The target is the rod shape-determining protein, from Bacteria.

Target sequence: MPKVKVSQQDKALRIGIDLGTSRSAIAASNGKRKWVQSLVGWPKDFVARKMLGDRVLFGDEVKEHRLSLDVVRPLAHGVIKSGTEKDEESVAELIGHLISLVEPRPRQKIFAAVGVPAEALKVNKQAIREAISDYAEKLIVVSEPFAVAYGMGALDNAMIIDMGAGTTDFCIMHGTMPSVDDQRSLTTAGDYIDEQLLGLLTERYPDADFNMNIIRAFKEEHGFVGDSLTQVEVEARVEGRPVIHDITSEMRRACESILPAIAETAMDMIARFDPEYQDQVRNNIILAGGCSQIAGIDSYLMEALSEMGPCNISVVDNPLYAGAQGGLALAKDMPYEYWMDM

Starting binder, a 94-residue minibinder and the first reference: SEILRELFEEFKEFIEKLLSDFNKAYRRFILDRLMNAAQSAANLPPEKAAEKKAKLFEKVREAREEYDGDDDESDEEFLEEVLEAAEEIFEEDE

A model of the two together, with the target as the first chain:
């Protein structure tokens, strides 16, 4: 019943996967895209399996049943932790889940570009290749910031700063595939902000019931840097009763806490770039990742980086899918012979 | 799920042949969807579970009789019919 003849290469599903430290996303050449929190859970014992089924759970389902599950956050600190097979299994399970969500056809071949934190690319590349090998006919592993750069066409004289949850990842572009030295990873990122905010709020409001889930929600809704007239007031329970708290100063301090290291790293990478093109790179800095959405962050970084001269910073329109869409673009563009050499 | 286990046993040779050359992601998609449908029926009384199982098995037999096999479109049509039937059958008493 086929009505159109297509070549095997034309029939292959091209996919881009972004394995983020908090969120993971997939975009496919069939037009589908999906995301999930980067959480993988196994039922702890026979009682949990009776309640949940003998299956692996992902994302929101893990949050809903946290007490019944052995939970792994793959790549939580930007790498697969050595010494535990469960961490490697969790990457494979998350990849398989994401691919299933874009609904390949029963016998469709899959050509995949997988974006990971820059440090995981450096030290875990083979483990990641093995994790996807059962699903993909051809695959390439790249850094998340490179995937973003590729999708935006920022192929030379550009710097991507992907500010995620567990890591902030840098890629500086010079018209070819980036080397190890063109890519860096920091752990000062969204989770670091959350830890700082929790510490500051616990100190100021010791009777209030704060936990990391509430703190993350406050940051995502109210995060800001720099001078602002906006007041941030939030509800938290005190002895079971809802109470309104002013957290403006704590929010600013927590959100700003990651920026000195990020600015220093960006300046160092630009200073090591070819001197003839340093001004061009400084005027072509792109922010991605969930923390790129923090109010005022682009202006704050531009001011911090102005020590080197004028700079221009832009923010991706959709940080949730920027990496996955960039991986998809790469998977669509790669000639077949390059897949053979990978 | 006990109903899914019994389904796989009743139609074992057909299911094994059908799935034998599917890519792993499609198999995962099909299995996850079946498991989600069966989970809604996990706590039914035995009489209701037997009734829903019988309905599902009859739908699978009907779809199998119409199955004309051996390409992605035919396999997708068969499995979508089975999956929609499972989801509808297990949702009827909610």
């Amino acid at each position: 019943m086929p009505k159109v003849k297509v070549s095997q290469q034309d029939k292959a599903l091209r996919i881009g996967i972004d394995l983020g430290t908090s969120r993971s996303a997939i975009a496919a050449s069939n037009g589908k895209r999906k995301w999930v929190q980067s959480l993988v859970g196994w039922p702890k014992d026979f009682v949990a399996r009776k309640m949940l089924g003998d299956r692996v759970l992902f994302g929101d389902e893990v949050k809903e049943h946290r007490l019944s599950l052995d939970v792994v956050r793959p790549l939580a600190h930007g790498v697969i932790k050595s010494g535990t097979e469960k961490d490697e299994e969790s990457v494979a399970e998350l990849i398989g889940h994401l691919i299933s969500l874009v609904e390949p056809r029963p016998r469709q071949k899959i050509f995949a570009a997988v974006g990971v934190p820059a440090e995981a690319l450096k030290v875990n590349k083979q483990a990641i290749r093995e994790a996807i090998s059962d699903y993909a006919e051809k695959l390439i592993v790249v850094s998340e910031p490179f995937a973003v750069a590729y999708g935006m066409g920022a192929l030379d004289n550009a710097m991507i700063i992907d500010m995620g949850a567990g890591t902030t990842d840098f890629c500086i572009m010079h018209g070819t595939m980036p080397s190890v030295d063109d890519q860096r990873s920091l752990t000062t990122a969204g989770d670091y902000i959350d830890e700082q905010l929790l510490g500051l709020l616990t100190e100021r409001y010791p009777d209030a019931d704060f936990n990391m889930n509430i703190i993350r929600a406050f940051k995502e809704e109210h995060g800001f840097v720099g001078d602002s007239l906006t007041q941030v007031e939030v509800e938290a329970r005190v002895e079971g009763r809802p109470v309104i708290h002013d957290i403006t100063s704590e929010m600013r301090r927590a959100c700003e806490s990651i920026l000195p290291a990020i600015a220093e790293t960006a300046m160092d990478m630009i200073a090591r770039f070819d001197p003839e093109y340093q001004d061009q790179v400084r005027n072509n800095i792109i922010l991605a990742g969930g923390c790129s959405q923090i109010a005022g962050i682009d202006s704050y970084l531009m001011e911090a980086l102005s020590e080197m001269g004028p700079c221009n910073i832009s923010v991706v329109d959709n940080p949730l899918y920027a990496g996955a869409q960039g991986g998809l673009a790469l998977a669509k563009d790669m000639p077949y012979e390059y897949w053979m050499d990978m | 799920s006990e109903i899914l286990r019994e389904l796989f046993e009743e139609f074992k040779e057909f299911i094994e042949k059908l799935l034998s050359d599917f890519n792993k992601a499609y198999r995962r998609f099909i299995l996850d969807r079946l498991m989600n449908a069966a989970q809604s029926a996990a706590n039914l009384p035995p009489e209701k579970a037997a009734e829903k199982k019988a309905k599902l098995f009859e739908k699978v037999r009907e779809a199998r009789e119409e199955y004309d096999g051996d390409d992605d479109e035919s396999d997708e049509e068969f499995l979508e019919e089975v999956l929609e039937a499972a989801e509808e059958i297990f949702e009827e008493d909610e």

No binding was measured for anything on this page; the structures and the effects of the edits are all computed.

What happened to predicted binding with N23S + Y26F was that it went up. Asn23, in the loop before the binder's helix 2, had used its side chain to hydrogen-bond the backbone of the target's Arg105, Pro106 and Gln108. Ser23 kept such a bond to Pro106 only, along with the backbone-to-backbone bond there. Phe26, in helix 2, packed on Arg105 and Pro106 as Tyr26 had. The pose also shifted, bringing the binder's Tyr67 onto Pro106. Phe26 probably worked because the ring, not the hydroxyl, made the contact, but the gain can't be assigned to either edit. Both were carried forward into the new reference.

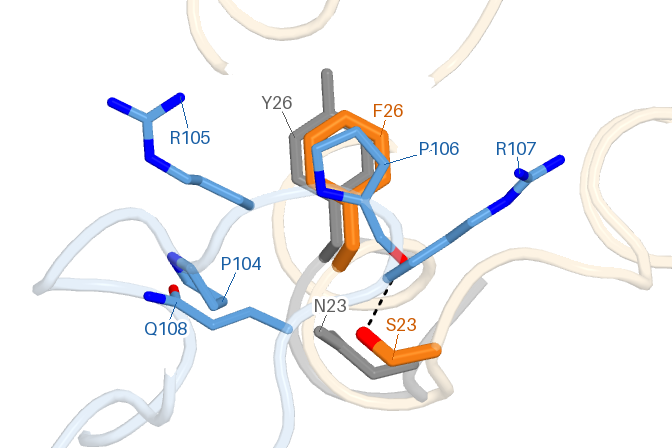
Close-up of N23S + Y26F, with the old side chains in gray, the new ones in orange and the target's residues, including Arg105, Pro106 and Gln108, in blue. Throughout, dashed lines are the polar contacts of just the one model drawn; the text counts only contacts that most of the models share.

Introduced into the reference, E9Y + A25R produced a predicted loss in binding to the target. Glu9, in helix 1, had sat near the like-charged Asp54 of the target; Tyr9 found no steady contact. In helix 2, Ala25 had packed on Pro104. Arg25 added Ile110 and Tyr135 and hydrogen-bonded the target's backbone, but the pose moved and the binder's Lys24 lost its salt bridge with Asp134. That lost charge pairing may explain the result. Neither edit was kept.

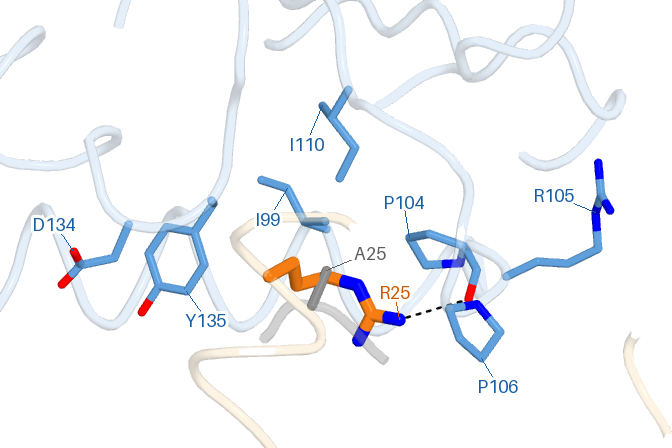
Close-up of A25R, with the target's Pro104, Ile110, Asp134 and Tyr135 among the residues drawn.

Predicted affinity for the S1T + R28F design went down, by a large margin. Ser1, at the start of the chain, had shared a backbone-to-backbone hydrogen bond with the target's Lys50. Arg28, in helix 2, had done much more: a salt bridge with Glu93, a hydrogen bond to Tyr135, and packing on Gly96 and Ser100. With the edits, the binder could no longer be placed with confidence. Phe28 has no charge to offer Glu93, which is the likelier reason, though Thr1 came along with it. The reference was unchanged.

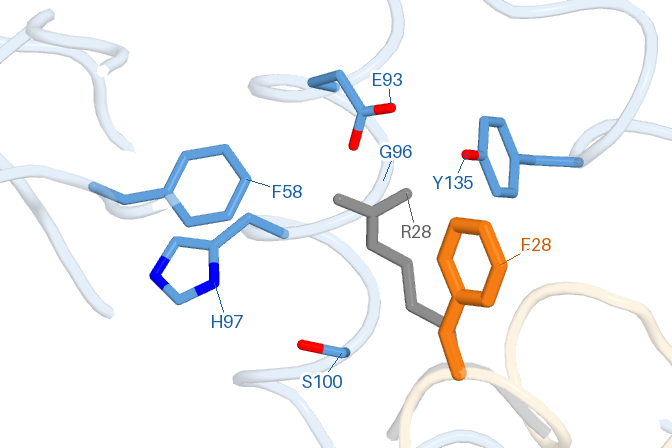
Close-up of R28F, with the target's Glu93, Gly96, Ser100 and Tyr135 among the residues drawn.

The model had F22E + D75E weakening the interface with the target severely. Phe22, in the loop before helix 2, had packed on Pro106; Asp75, in helix 4, had packed on Arg105 and Pro106. No trustworthy placement came out for the edited binder, so there were no new contacts to read. A charged Glu22 is presumably a poor partner for the nonpolar Pro106, while D75E kept the charge and only lengthened the side chain. The design was dropped.

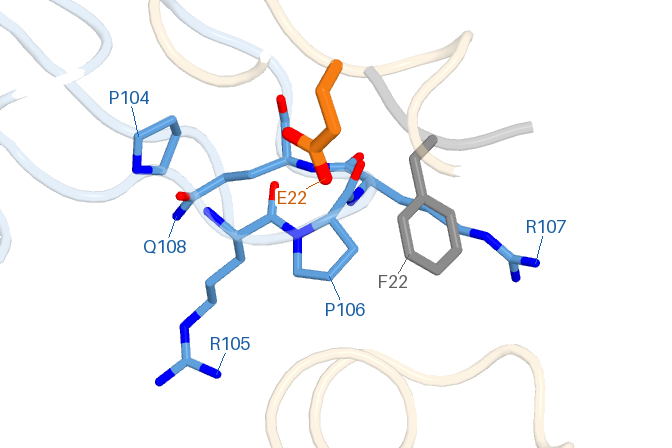
Close-up of F22E, laid onto the earlier design's pose, with the target's Pro106 and its neighbors Arg105 and Arg107 among the residues drawn.

With the binder carrying S1E + R33K, its affinity for the target was predicted to hold steady. Glu1 only grazed the target's Lys50, where Ser1 had made a backbone-to-backbone hydrogen bond. In helix 2, Arg33 had been no more than a marginal neighbor of Glu103, and Lys33 made no steady contact at all. Both positions probably lie at the edge of the interface, where little depends on them. With nothing gained, the reference stayed.

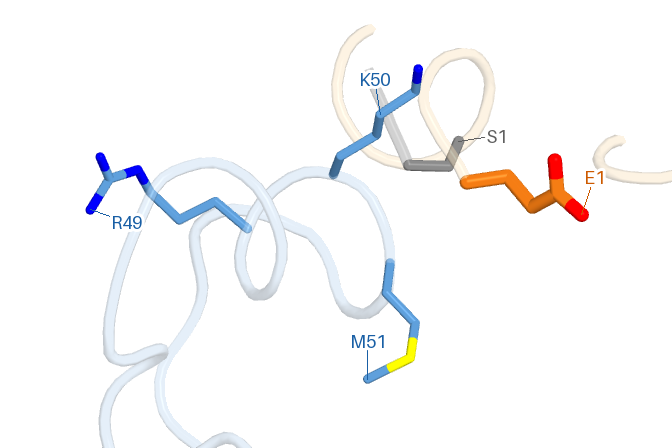
Close-up of S1E, with the target's Arg49, Lys50 and Met51 drawn.

Once S23V + A25Y was considered, binding was expected to decrease greatly relative to the reference. Ser23 had been bonded to the backbone of the target's Pro106 through both its side chain and its own backbone, and Ala25 had packed on Pro104. The edited binder had no reliable pose. Val23 cannot make the side-chain hydrogen bond, and Tyr25 is far bulkier than alanine; either could be to blame. Both edits were left out.

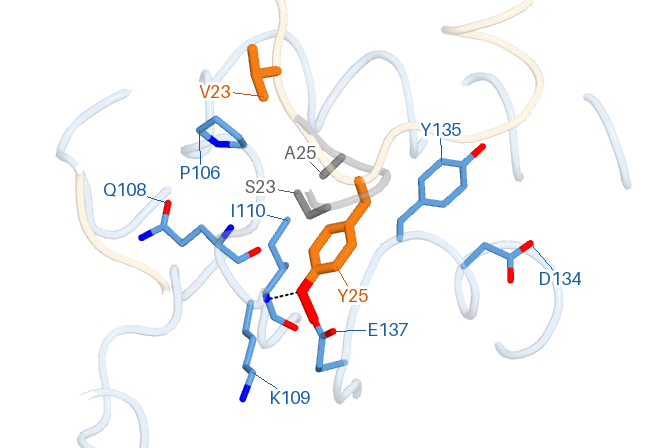
Close-up of S23V + A25Y, with the target's Pro106, Lys109, Ile110 and Tyr135 among the residues drawn.

What happened to predicted binding with E2Y + L18E was that it went up. Position 2, near the start of the chain, was only marginally in touch with the target's Lys50 before and after. Position 18, in helix 1, had no steady target contact with either residue. Elsewhere, the binder's Phe8 came to pack on Gly53 and its Met35 on Arg55. The contacts of the edited residues don't explain the gain. Both edits joined the reference.

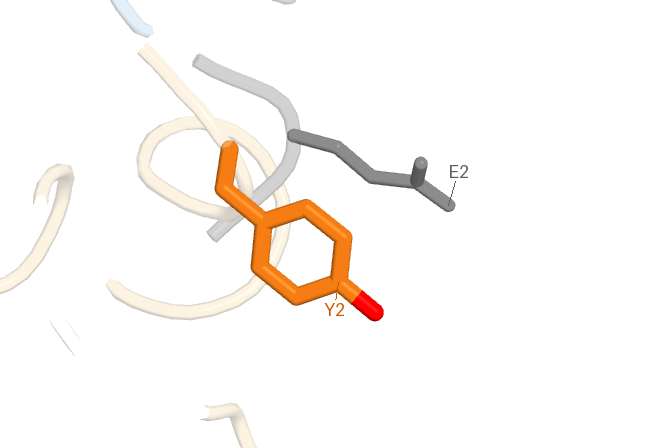
Close-up of E2Y, with the old binder laid onto the new pose and no target residue close enough to be drawn.

Introduced into the reference, S23V + D75E produced a large predicted loss in binding. This time the pose could be read. Val23 kept the backbone-to-backbone bond with the target's Pro106 and packed on Arg107, but the side-chain hydrogen bond was gone. Glu75 was left with a marginal contact to Arg107 in place of Asp75's packing on Arg105 and Pro106. The binder's Phe8 and Met35 also lost their contacts with Gly53 and Arg55. Losing serine's hydroxyl probably hurt, but D75E may share the blame. The reference stood.

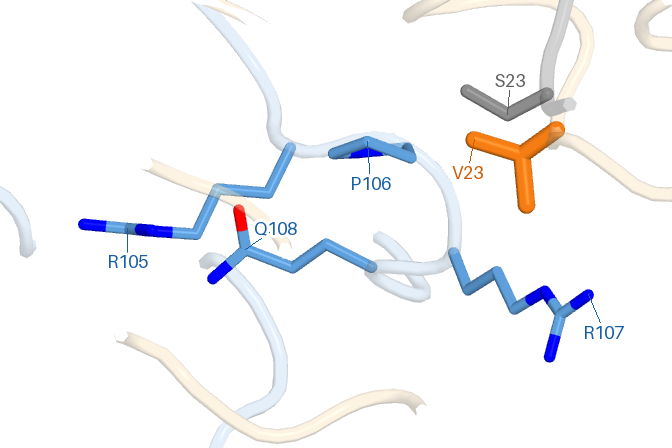
Close-up of S23V, with the target's Arg105, Pro106, Arg107 and Gln108 drawn.

Predicted affinity for the F26E + F29P design went down, again by a lot. Both residues sit in helix 2, where Phe26 had packed on the target's Arg105 and Pro106, and Phe29 on Ser100 and Glu103. The edited binder could not be placed confidently. Each edit removed an aromatic ring from the interface, and proline also tends to disrupt helices, so the pair offers no way to separate the two effects. Neither was carried forward.

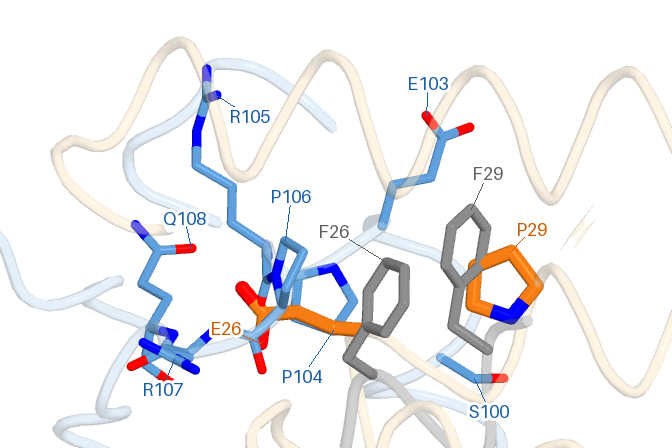
Close-up of F26E + F29P, laid onto the earlier design's pose, with the target's Ser100, Glu103, Arg105 and Pro106 among the residues drawn.

The model had K24E + F26E weakening the interface drastically. Lys24, at the start of helix 2, had formed a salt bridge with the target's Asp134 and packed on Tyr135; Phe26 had packed on Arg105 and Pro106. No confident pose remained. Glu24 would bring a negative charge toward Asp134, a likely cause, with the loss of Phe26's ring as another. The edits were discarded.

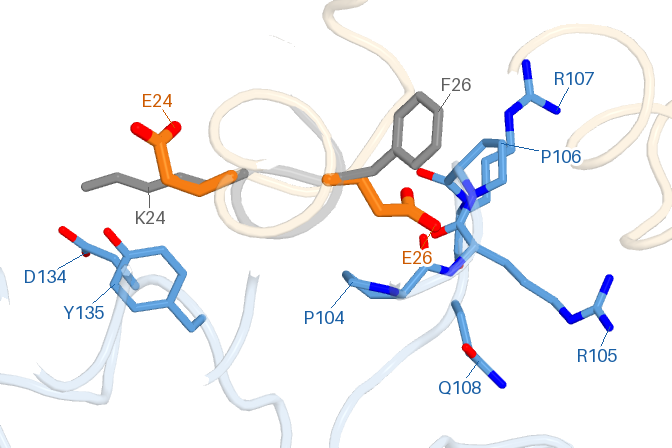
Close-up of K24E + F26E, laid onto the earlier design's pose, with the target's Arg105, Pro106, Asp134 and Tyr135 among the residues drawn.

With the binder carrying I3T + D32N, its affinity for the target was predicted to rise. Position 3, near the start of the chain, had no steady target contact before or after. Asp32, in helix 2, had none either, while Asn32 just reached the target's His97 and Ser100. So slight a contact hardly accounts for the gain, and the cause stays open. Both edits went into the reference.

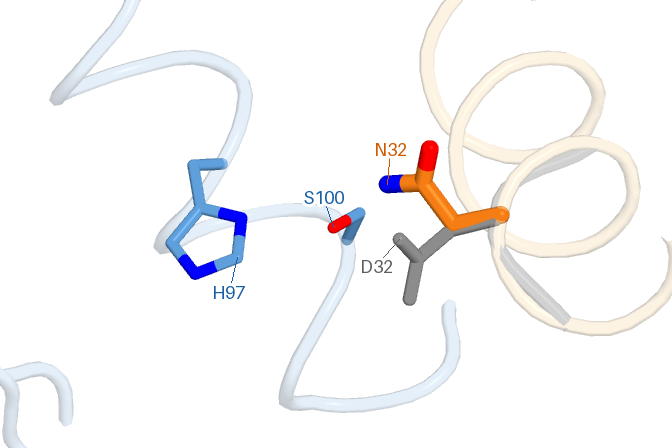
Close-up of D32N, with the target's His97 and Ser100 drawn.

Once A25W + D75E was considered, binding was expected to decrease greatly relative to the reference. Yet the contacts looked richer: Trp25 packed on the target's Ile99, Ser100, Pro104, Ile110 and Tyr135, and Glu75 formed salt bridges with Arg105 and Arg107. The pose had shifted, however, and at the other end the binder's Arg5 lost Arg49 and its Phe8 lost Arg55. Trp25's bulk may have forced that shift. The reference was kept.

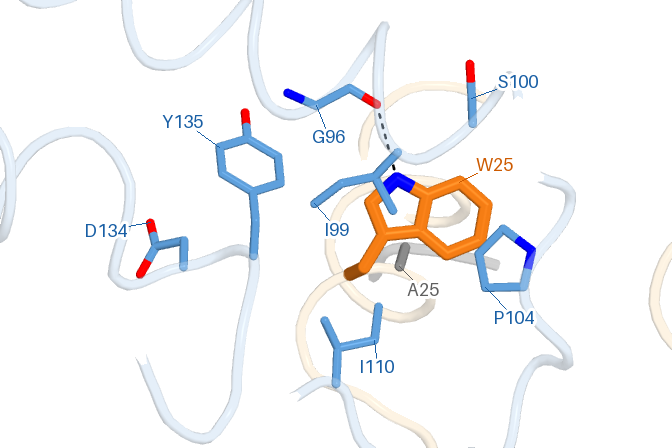
Close-up of A25W, with the target's Ile99, Pro104, Ile110 and Tyr135 among the residues drawn.

What happened to predicted binding with F22V + A25F was that it went down. Val22 still packed on the target's Pro106, and Phe25 spread over Gly96, Ile99, Ser100, Pro104, Ile110 and Tyr135. The pose shifted here too, with the same losses at Arg49 and Arg55. A large side chain at 25 again seems a plausible cause, though Val22 also gave up an aromatic ring. Neither edit was adopted.

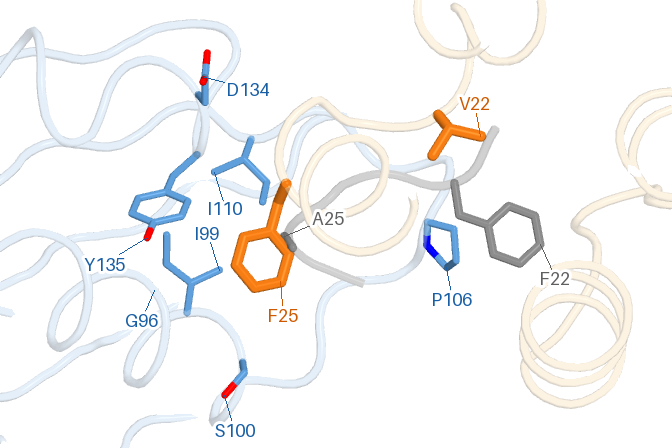
Close-up of F22V + A25F, with the target's Ile99, Pro106, Ile110 and Tyr135 among the residues drawn.

Introduced into the reference, A25E + Y67F produced a large predicted loss in binding. Glu25 packed on the target's Ile99, Pro104 and Ile110, a poor match for a charged side chain. Tyr67, in the loop before helix 4, had packed on Pro106; Phe67 made no steady contact, and the pose shifted. Which edit did more harm can't be told. The reference was unchanged.

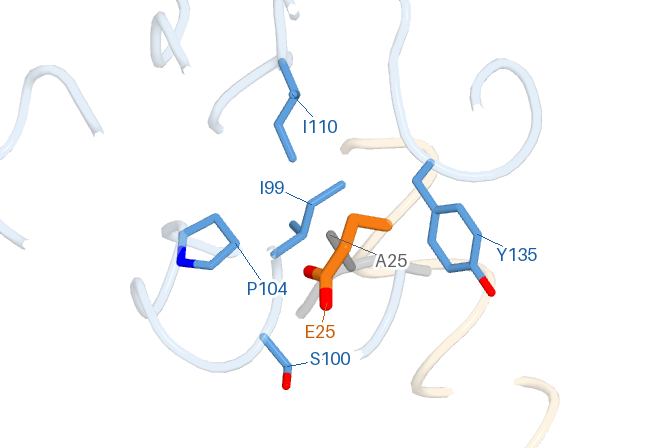
Close-up of A25E, with the target's Ile99, Pro104 and Ile110 among the residues drawn.

Predicted affinity for the M35E + Y67S design went down. Met35, in helix 2, had barely met the target's Arg55, and Glu35 did not touch the target steadily. Ser67 lost the packing on Pro106, probably because it is too small to replace tyrosine's ring. The binder's Arg5 and Phe22 picked up contacts with Gly53 and Arg107, without rescuing the design. Both edits were left out.

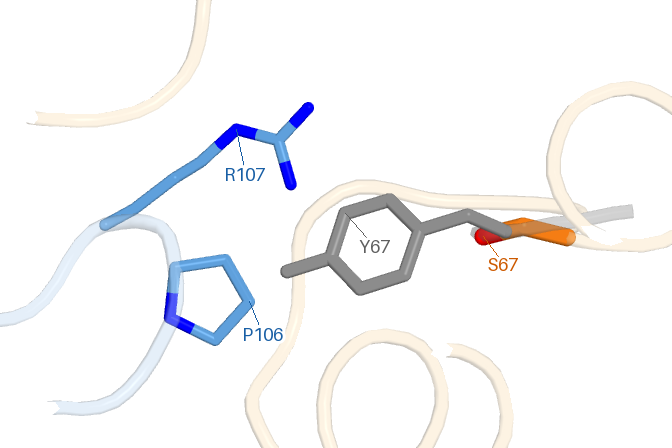
Close-up of Y67S, with the target's Pro106 and Arg107 drawn.

The best design was therefore the one that carried N23S, Y26F, E2Y, L18E, I3T and D32N, predicted to bind far better than the starting binder.

Final binder: SYTLRELFEEFKEFIEKELSDFSKAFRRFILNRLMNAAQSAANLPPEKAAEKKAKLFEKVREAREEYDGDDDESDEEFLEEVLEAAEEIFEEDE

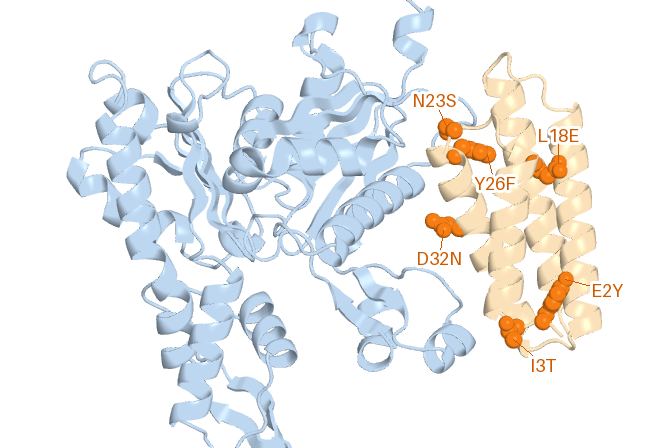
The whole final complex, with the target in pale blue, the binder in pale orange and the side chains that differ from the start as orange spheres.

The predictions favor a binder that grips the target's stretch from Arg105 to Arg107 with rings and acids. Phe22, Phe26 and Tyr67 pack on Pro106, and every edit tried at these positions in the reference came with a loss, except tyrosine to phenylalanine at 26. Asp21 and Glu76, never varied, pair with Arg107 and Arg105. Asp75 looks better left alone, since glutamate there always accompanied a large loss, though never on its own. Position 23 favors a small side chain that can hydrogen-bond; valine did badly in both its pairings.

Along helix 2, the predictions favor positive charge at 24 for Asp134 and arginine at 28 for Glu93. Position 25 should stay small: arginine, tyrosine, tryptophan, phenylalanine and glutamate all came with losses, even when they added contacts. Every one of them had a partner edit, so this is a strong pattern, not proof. Edits at the margins can still matter, as the gains with E2Y + L18E and I3T + D32N suggest, but the contacts don't say why. What to avoid is clearer: acids facing Asp134 or replacing the rings on Pro106, and bulk at 25 that buys new contacts by shifting the whole pose.